# A nanobody against a nuclear transport factor 2 family protein

The target is a nuclear transport factor 2 family protein from Flavobacteriaceae, possibly a single domain of it.

Target sequence: MKKITFLLFIFCATHVFSQNMETLKKEAMRDAQAACNATLKEDFKTLLTFTHPNILKAAGGAEIMEEYLKSTFNQMKADGFAYEVAETKAVSDVVKEQNEYRCYVENYNVMRMKDKRITSTSYMLGMYDEKAKKWTFVEAKEMKSSGSIIAYFPDFKTSLEIPENTMKMEDIKE

Starting nanobody: EVQLVESGGGVVQPGGSLRLSCVASRIKSPNIPIAWYRQTPGNQRDWLATISPSGRTGYADSVKGRFTVSRDNAKNTVYLQMNSLRPEDTALYYCRDVFGDYWGQGTLVTVSS

Predicted structure:
């Protein structure tokens, strides 16, 4: 009885840990897609709930960032911009680094600029917020050593091998 | 491209005040938030304060109550009023378009007796 109970406890503990990582990965897909959907709907308040707190602080708070996003999107639309597709295609395995759960996500984007269509694959670094029990994201290219965003993440190091963004521009035919 | 020019740095005694200016040239958009940073040798730039075009402000805890950011959109100028200065405020001060890649050249503030 005690040996069987001990083995069941070990099996249950490892099974719960494995489900935790799979749950975190599923939540990263959910949260990244929710951020994409908020972008398409121009729901910047919702989008900012998936923005890393360090970025919000550096911007002077969520209200300042919301004002900026609204103004920027309105100006871009006036210049012939339209966001057609924003979709999370994949999530990496979740790792734990520096006491934080992390992953990267692959986003697929289709945008229009006047008579051009822009198709891109972009990568976001995901960092799990234990207090809010949700993922937050930062553009992975901005976390490189030359990026201004790395200054907001002192001593940041990651083993994640995040791919480079790609972009393709095509003429729109009738 | 956006150009940002800081000015107003200098030498002041502890407890003194100084007002920095950040003039944005070649900016046609009045809707750009501007932030102030400072940097000491061998350290990363520290965020201090941000002001939006509508006048919303945010401050780092280290300067809250001592520093005030303001702007005059007609002059494309953002100000940083620094009061109750301490020796640890000695740094090169920068202004920056919060979401752009451009830094100004910096203006040196020295707080020394």
């Amino acid at each position: 009885m005690k040996k069987i109970t001990f083995l069941l406890f070990i099996f249950c503990a490892t099974h719960v840990f494995s489900q935790n990582m799979e749950t975190l990965k599923k939540e990263a897909m959910r949260d990244a897609q929710a951020a994409c959907n908020a972008t398409l709907k121009e729901d910047f308040k919702t989008l900012l709930t998936f923005t890393h707190p360090n970025i919000l602080k550096a911007a002077g708070g969520a209200e300042i960032m919301e004002e900026y996003l609204k103004s920027t999107f309105n100006q871009m639309k006036a210049d012939g911009f339209a966001y057609e597709v924003a979709e999370t295609k994949a999530v990496s395995d979740v790792v734990k680094e520096q006491n934080e759960y992390r992953c990267y996500v692959e986003n697929y984007n289709v945008m229009r600029m006047k008579d051009k269509r822009i198709t891109s694959t972009s990568y976001m670094l995901g960092m799990y917020d234990e207090k809010a029990k949700k993922w937050t994201f930062v553009e992975a290219k901005e976390m490189k050593s030359s990026g201004s965003i790395i200054a907001y993440f002192p001593d940041f190091k990651t083993s994640l091998e995040i791919p480079e963004n790609t972009m393709k521009m095509e003429d729109i035919k009738e | 491209e956006v150009q940002l020019v800081e000015s107003g740095g200098g030498v002041v005694q502890p407890g003194g005040s100084l007002r920095l200016s950040c003039v944005a040239s070649r900016i046609k958009s009045p809707n750009i938030p501007i932030a102030w940073y400072r940097q000491t040798p061998g350290n990363q730039r520290d965020w201090l304060a941000t002001i939006s075009p509508s006048g919303r402000t945010g401050y780092a805890d280290s300067v809250k109550g001592r520093f005030t950011v303001s702007r005059d959109n007609a002059k494309n100028t953002v100000y940083l009023q620094m009061n109750s200065l301490r020796p640890e405020d000695t740094a090169l001060y920068y202004c920056r378009d919060v979401f752009g890649d451009y830094w100004g050249q910096g203006t040196l503030v020295t707080v020394s007796s």

Numbering runs sequentially along each chain, not by an antibody scheme. All structures and outcomes here are computed predictions, not measurements.

The starting design sits against a target helix. Binder P33 and F99 cover its nonpolar residues, while CDR2 meets its acidic E63 and E67. Binder Y37 and R96 hydrogen-bond to Y152 in a target loop. Each variant edits the binder and is compared with the parent sequence, the best design so far.

## CDR2 and CDR3 along the helix

Does binding fall with T57→P + F99→W? T57 only grazes target G60 and I64, whereas F99 rests against target A59, M65 and Y68. Yes, predicted binding falls sharply, and no reliable pose emerges. Tryptophan may be too large for this patch, or proline may distort CDR2.

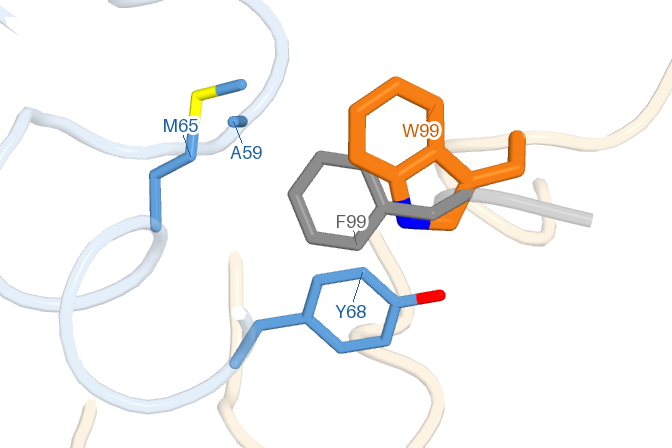
F99→W beside target A59, M65 and Y68, with the old side chain gray, the new one orange and target residues blue. In every panel, a dashed line is a polar contact in that particular model; only those that persist from model to model count as bonds in the text.

How well does the nanobody bind after R56→K + F99→Q? R56 forms salt bridges with target E63 and E67, and F99 covers the nonpolar patch. Probably far less well, and the model cannot place it with confidence. Lysine keeps the charge, so suspicion falls on the polar glutamine, though neither edit is tested alone.

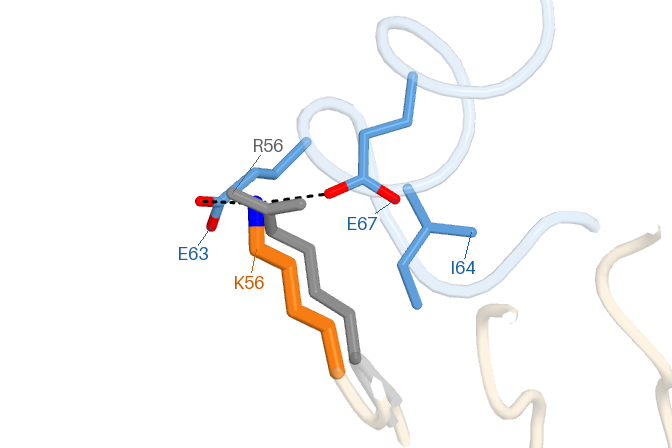
R56→K near target E63, I64 and E67.

Is S54→Y + T57→S worth making? S54 hydrogen-bonds to target E67 through both side chain and backbone, while T57 hardly reaches the target. Probably not: binding is predicted to fall, and the pose becomes uncertain. A bulky tyrosine may be unable to reproduce serine's close approach to the glutamate.

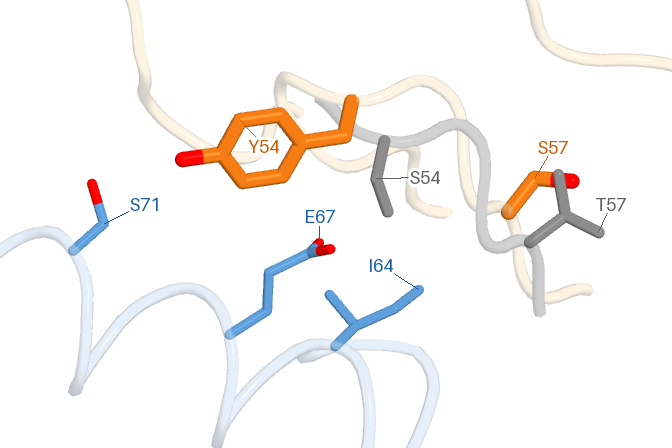
S54→Y + T57→S near target I64, E67 and S71.

Is S52→L + S54→D + F99→V a tighter or a looser binder? Both serines hydrogen-bond to target E67, and F99 lies against target M65 and Y68. Much looser, by prediction, with no dependable pose. Each edit could contribute: leucine lacks the hydroxyl, aspartate brings negative charge toward a glutamate, and valine covers less surface than phenylalanine.

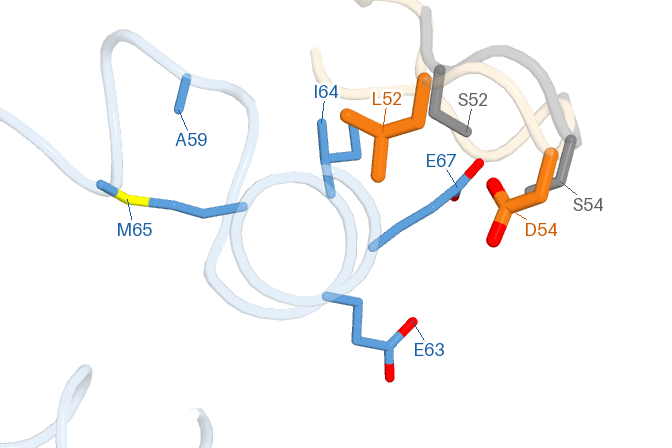
S52→L + S54→D, superimposed on the parent, near target E63, I64 and E67.

Does S52→G + R96→F weaken binding? S52 touches target I64 and bonds to E67, and R96 bonds to target Y152. Yes, weaker binding is predicted, without a settled pose. Neither new side chain can donate a hydrogen bond, so both the helix and the loop may lose an anchor.

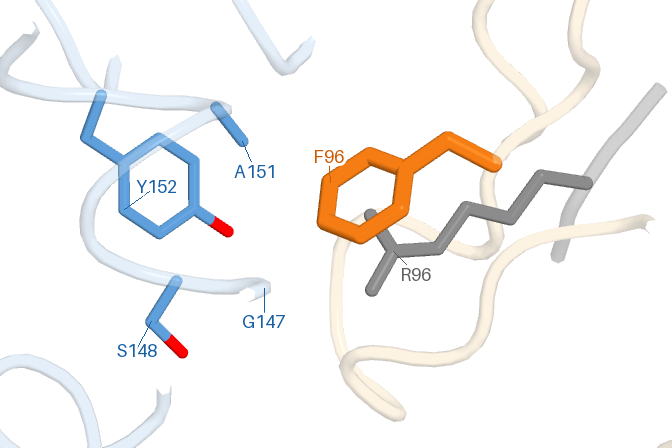
R96→F near target S148, A151 and Y152.

What becomes of binding after P33→S + S52→I + F99→S? P33 and F99 both lean on target Y68, and S52 bonds to target E67. It probably becomes far weaker, and no convincing pose is found. The chemistry looks reversed, with hydroxyls facing nonpolar surface and a hydrocarbon facing the acid.

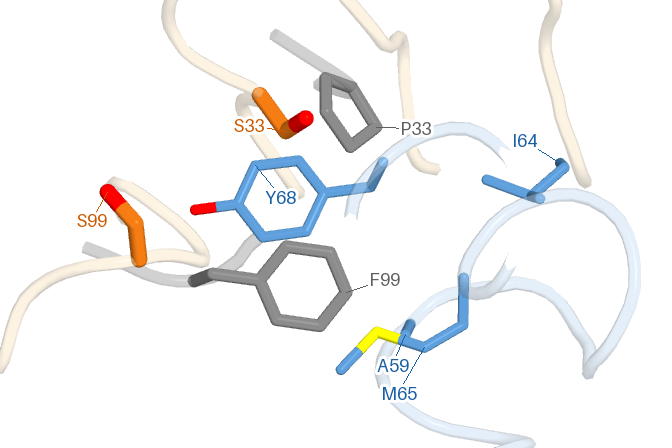
F99→S + P33→S beside target A59, I64, M65 and Y68.

Would P33→W + S52→R + S54→R pay off? P33 fits against target I64 and Y68, and the serines hold target E67. Probably not, as predicted binding drops and the placement is unreliable. Arginine complements glutamate in charge, but these large side chains may not fit where small ones sat.

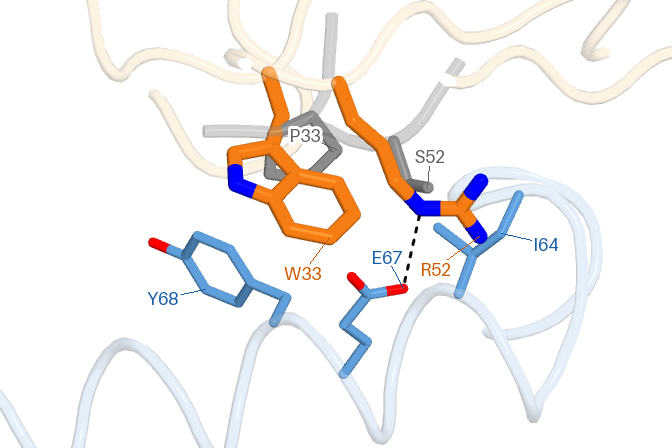
P33→W + S52→R near target I64, E67 and Y68.

## CDR3 and the flanks of CDR2

Does P53→Y + V98→Y bind more tightly or more loosely? P53 skims target E67, and V98 rests on target A59. Neither: predicted affinity roughly matches the parent sequence, which stays. Y53 still only skims E67, while Y98 contacts target I55, A58, A59 and Y152, with hydrogen bonds to I55's backbone and to Y152. There seems to be room for a ring, but the contacts do not explain the absent gain.

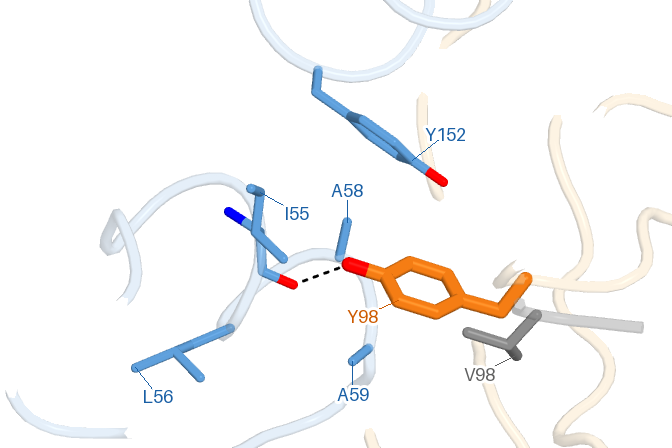
V98→Y among target I55, A58, A59 and Y152.

Does binding go down with G58→S + D101→Y? G58 brushes target G60 and I64, and D101 sits close to target E142. No, it is predicted to go up, and this variant becomes the parent sequence. S58 bonds to the backbone of target K57, while Y101 makes no lasting contact. The pose shifts, and binder Q44 and W47 gain bonds to the backbone of target I150 and A151. The added bonds and relief from repulsion between two acids could both help.

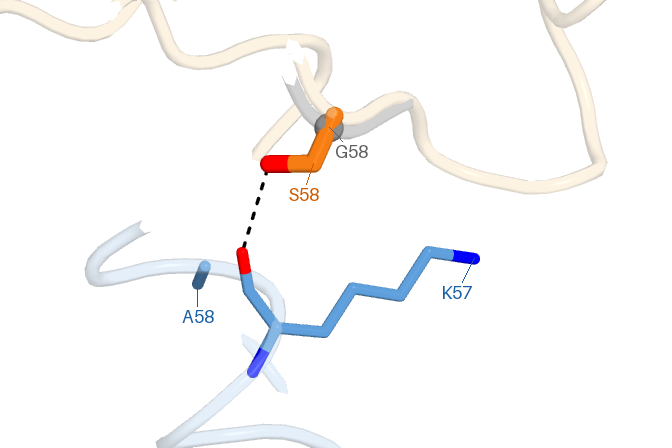
G58→S near target K57 and A58, with the two binders superimposed.

How does binding fare after S58→T + F99→I? S58 bonds to the backbone of target K57, and F99 still covers target A59, M65 and Y68. Probably far worse, with no trustworthy pose. Threonine keeps a hydroxyl and isoleucine stays nonpolar, so shape may matter: both branch close to the backbone, and the flat ring is gone.

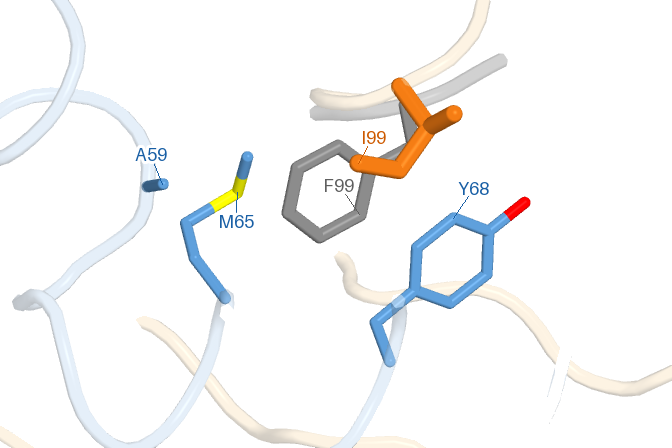
F99→I beside target A59, M65 and Y68.

## The CDR1 loop

Is anything gained by K28→I + N31→I? Neither old residue holds a steady target contact in this parent sequence. Probably not: a large loss of binding is predicted, and the model settles on no pose. Lost contacts cannot explain this, though the loop's own shape may change.

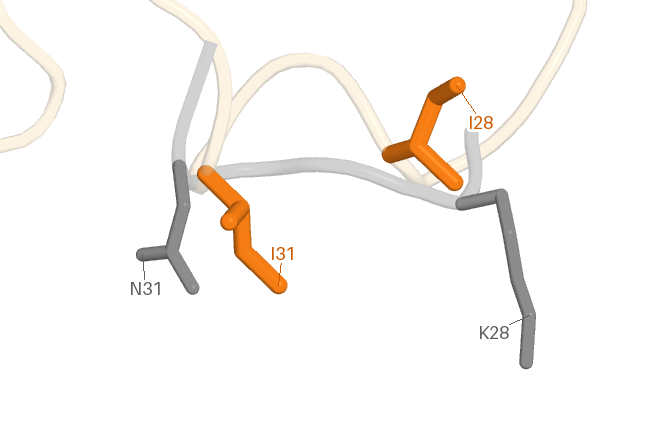
N31→I + K28→I, superimposed on the parent, with no target residue close enough to draw.

Does P30→N + N31→I tighten or loosen binding? Again, neither old residue steadily touches the target. The prediction is looser. N30 stays out of contact, and I31 only grazes target Y68. The pose shifts, restoring binder S52's bond to target E67 but costing Q44 and W47 their bonds to the target loop, perhaps an unfavorable exchange.

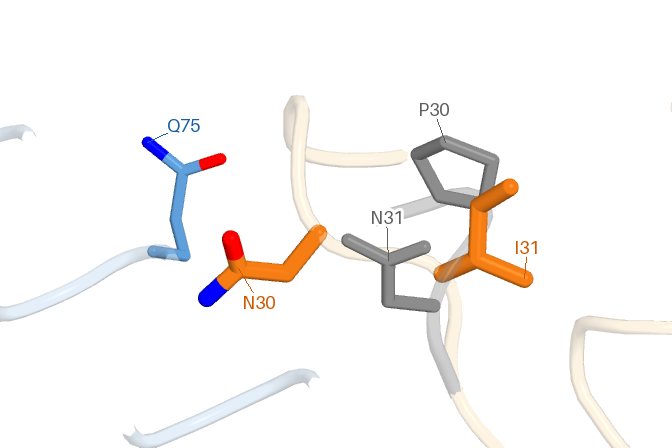
N31→I + P30→N near target Q75, with the two binders superimposed.

## The surface around target A59

Is binding reduced by T50→F + R96→Q + V98→L? T50 bonds to the backbone of target A58, R96 lightly touches target S148 and Y152, and V98 rests on target A59. Yes, it is predicted to drop steeply. In a different pose, F50 lies against target A58 and Y152, L98 meets target M65, and Q96 has no stable contact. Replacing a small hydrogen-bonding residue with a ring may force the rearrangement.

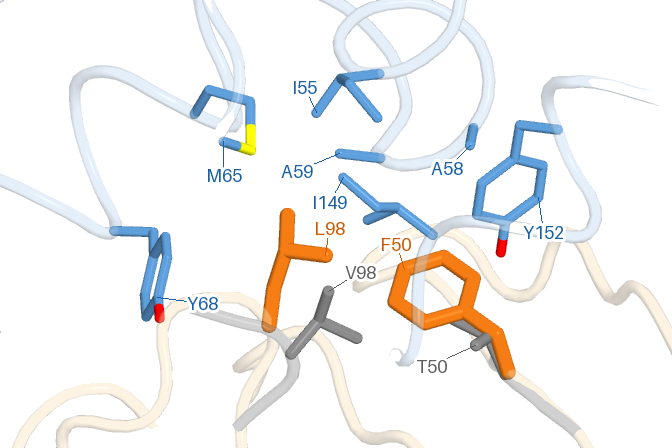
V98→L + T50→F near target A58, A59, M65 and Y152, with the two binders superimposed.

How strong is binding after S52→P + V98→P + F99→L? The old residues rest on target I64, A59 and the M65–Y68 patch, respectively. Probably much weaker, and no clear pose is found. Proline restricts the backbone and lacks an amide hydrogen, so both loops may deform just as the aromatic ring is lost.

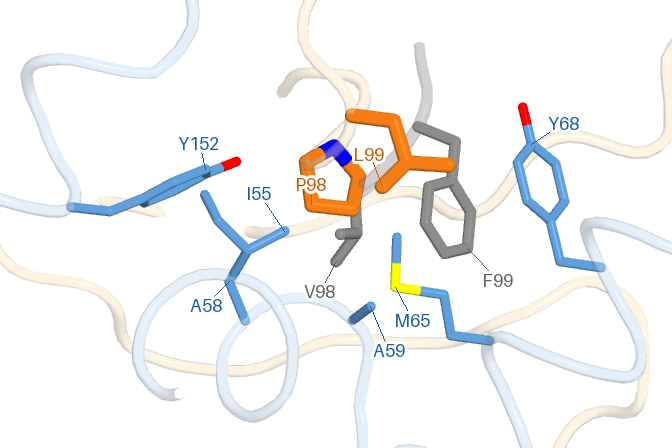
F99→L + V98→P near target A59, M65, Y68 and Y152.

Is P53→T + Y59→D + F99→L worthwhile? P53 grazes target I64, Y59's backbone bonds to target K57, and F99 spans target A59, M65 and Y68. Probably not, since predicted binding falls a long way. T53 gains a bond to target E67, but D59 loses contact and L99 keeps only Y68. The shifted pose also loses the Q44 and W47 bonds to the target loop. Leucine appears to cover too little of the patch.

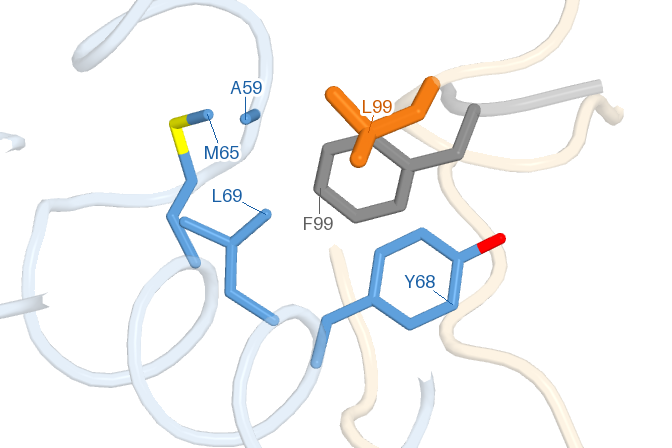
F99→L beside target A59, M65, Y68 and L69.

## CDR1 and CDR2 along the helix

Is P33→L + Y59→R tighter or looser than the parent sequence? P33 touches target I64, and Y59's backbone bonds to target K57. Tighter, the model predicts, so both edits carry forward. L33 reaches target Y68 as well as I64, while R59 has no persistent contact. As the pose shifts, binder N31 bonds to target S71 and T72, and Y37 to the backbone of target A58. A better fit along the helix may outweigh the loop bonds that Q44 and W47 give up.

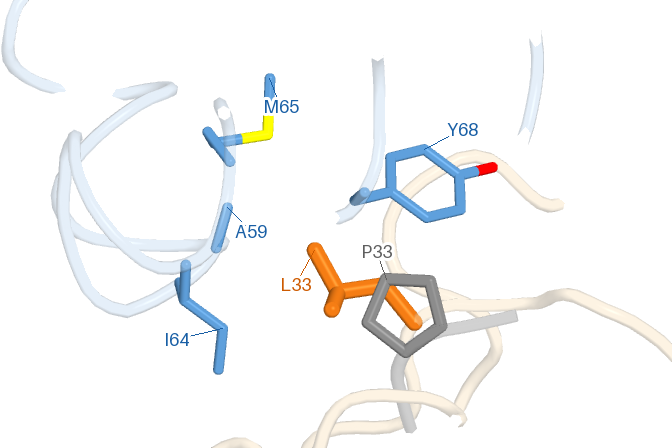
P33→L near target I64, M65 and Y68, with the two binders superimposed.

Does N31→P + L33→I lower binding? N31 now bonds to target S71 and T72, and L33 covers target I64 and Y68. Yes, a decline is predicted. I33 keeps the same partners, but P31 only brushes target Y68 and Q75. Binder Y37 also loses its bonds to target A58 and Y152, which may matter as much as the local change.

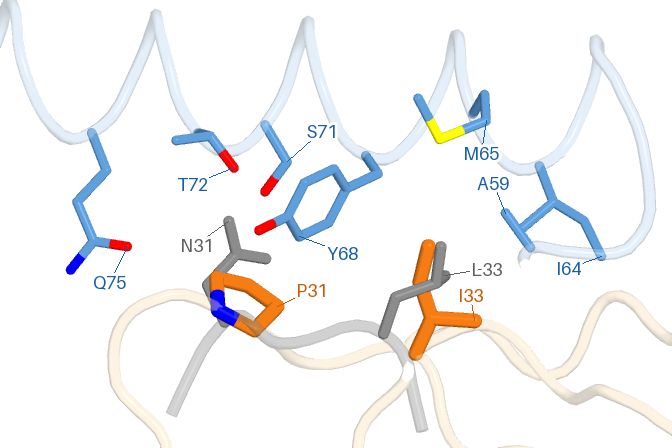
L33→I + N31→P near target I64, Y68, S71 and T72.

How well does the nanobody bind after P30→N + N31→I + R56→K? P30 has no steady contact, N31 bonds to target S71 and T72, and R56 pairs with target E67. Probably better than before, and all three edits are kept. N30 remains out of contact and I31 grazes target Y68. K56 lies along target E63, I64 and E67, forming a salt bridge with E63, and binder P53 now meets target Y68. A closer CDR2 fit may explain the gain. These edits all appeared in losing variants, so their effect seems to depend on the surrounding sequence.

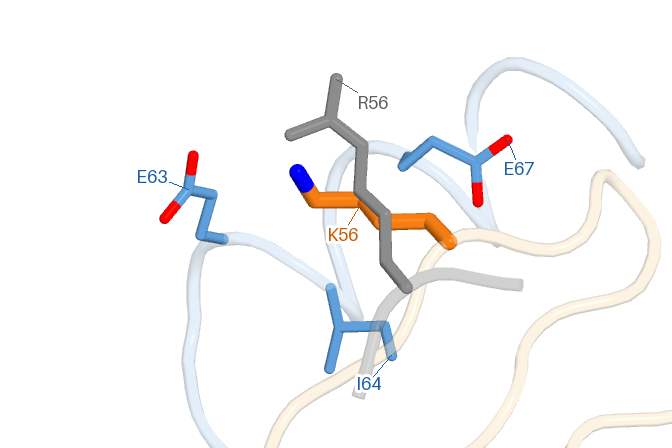
R56→K beside target E63, I64 and E67.

## What this target wants from a binder

The best design overall carries P30→N + N31→I + P33→L + R56→K + G58→S + Y59→R + D101→Y. It is predicted to bind far better than the start, with a confidently modelled interface.

Final nanobody: EVQLVESGGGVVQPGGSLRLSCVASRIKSNIILIAWYRQTPGNQRDWLATISPSGKTSRADSVKGRFTVSRDNAKNTVYLQMNSLRPEDTALYYCRDVFGYYWGQGTLVTVSS

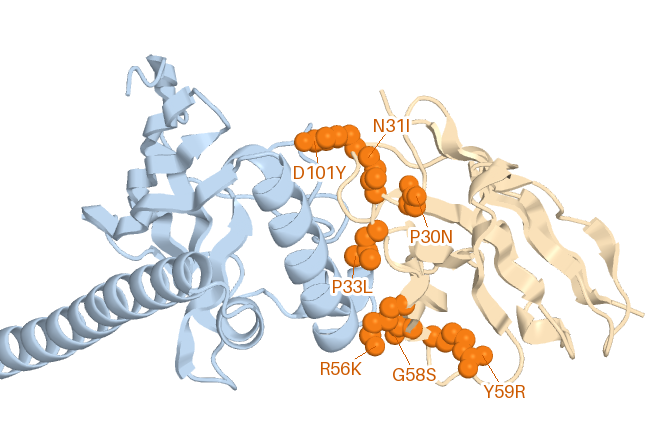
The final complex, with the target pale blue, the binder pale orange and side chains that differ from the start as orange spheres.

The predictions favor nonpolar cover around target Y68, supplied by binder L33, P53 and especially F99, which also reaches target I55, M65 and I149. Every variant replacing F99 is predicted to bind far worse, although each carries other edits.

At the helix's acidic side, they favor small hydroxyl residues at binder positions 52 and 54 for target E67, and a positive residue at 56 for target E63. Binder Y37, T50 and S58 supply hydrogen bonds to the target backbone from A58 to G60.

On the other flank, they favor keeping binder R96, which bonds to target S148 and Y152, and an uncharged residue at 101, where tyrosine ends up bonding to target E142.

They argue against bulk at binder positions 50, 52 and 54, acids facing the target's glutamates, and new prolines in the binding loops. Because the edits come in groups, these preferences remain inferences.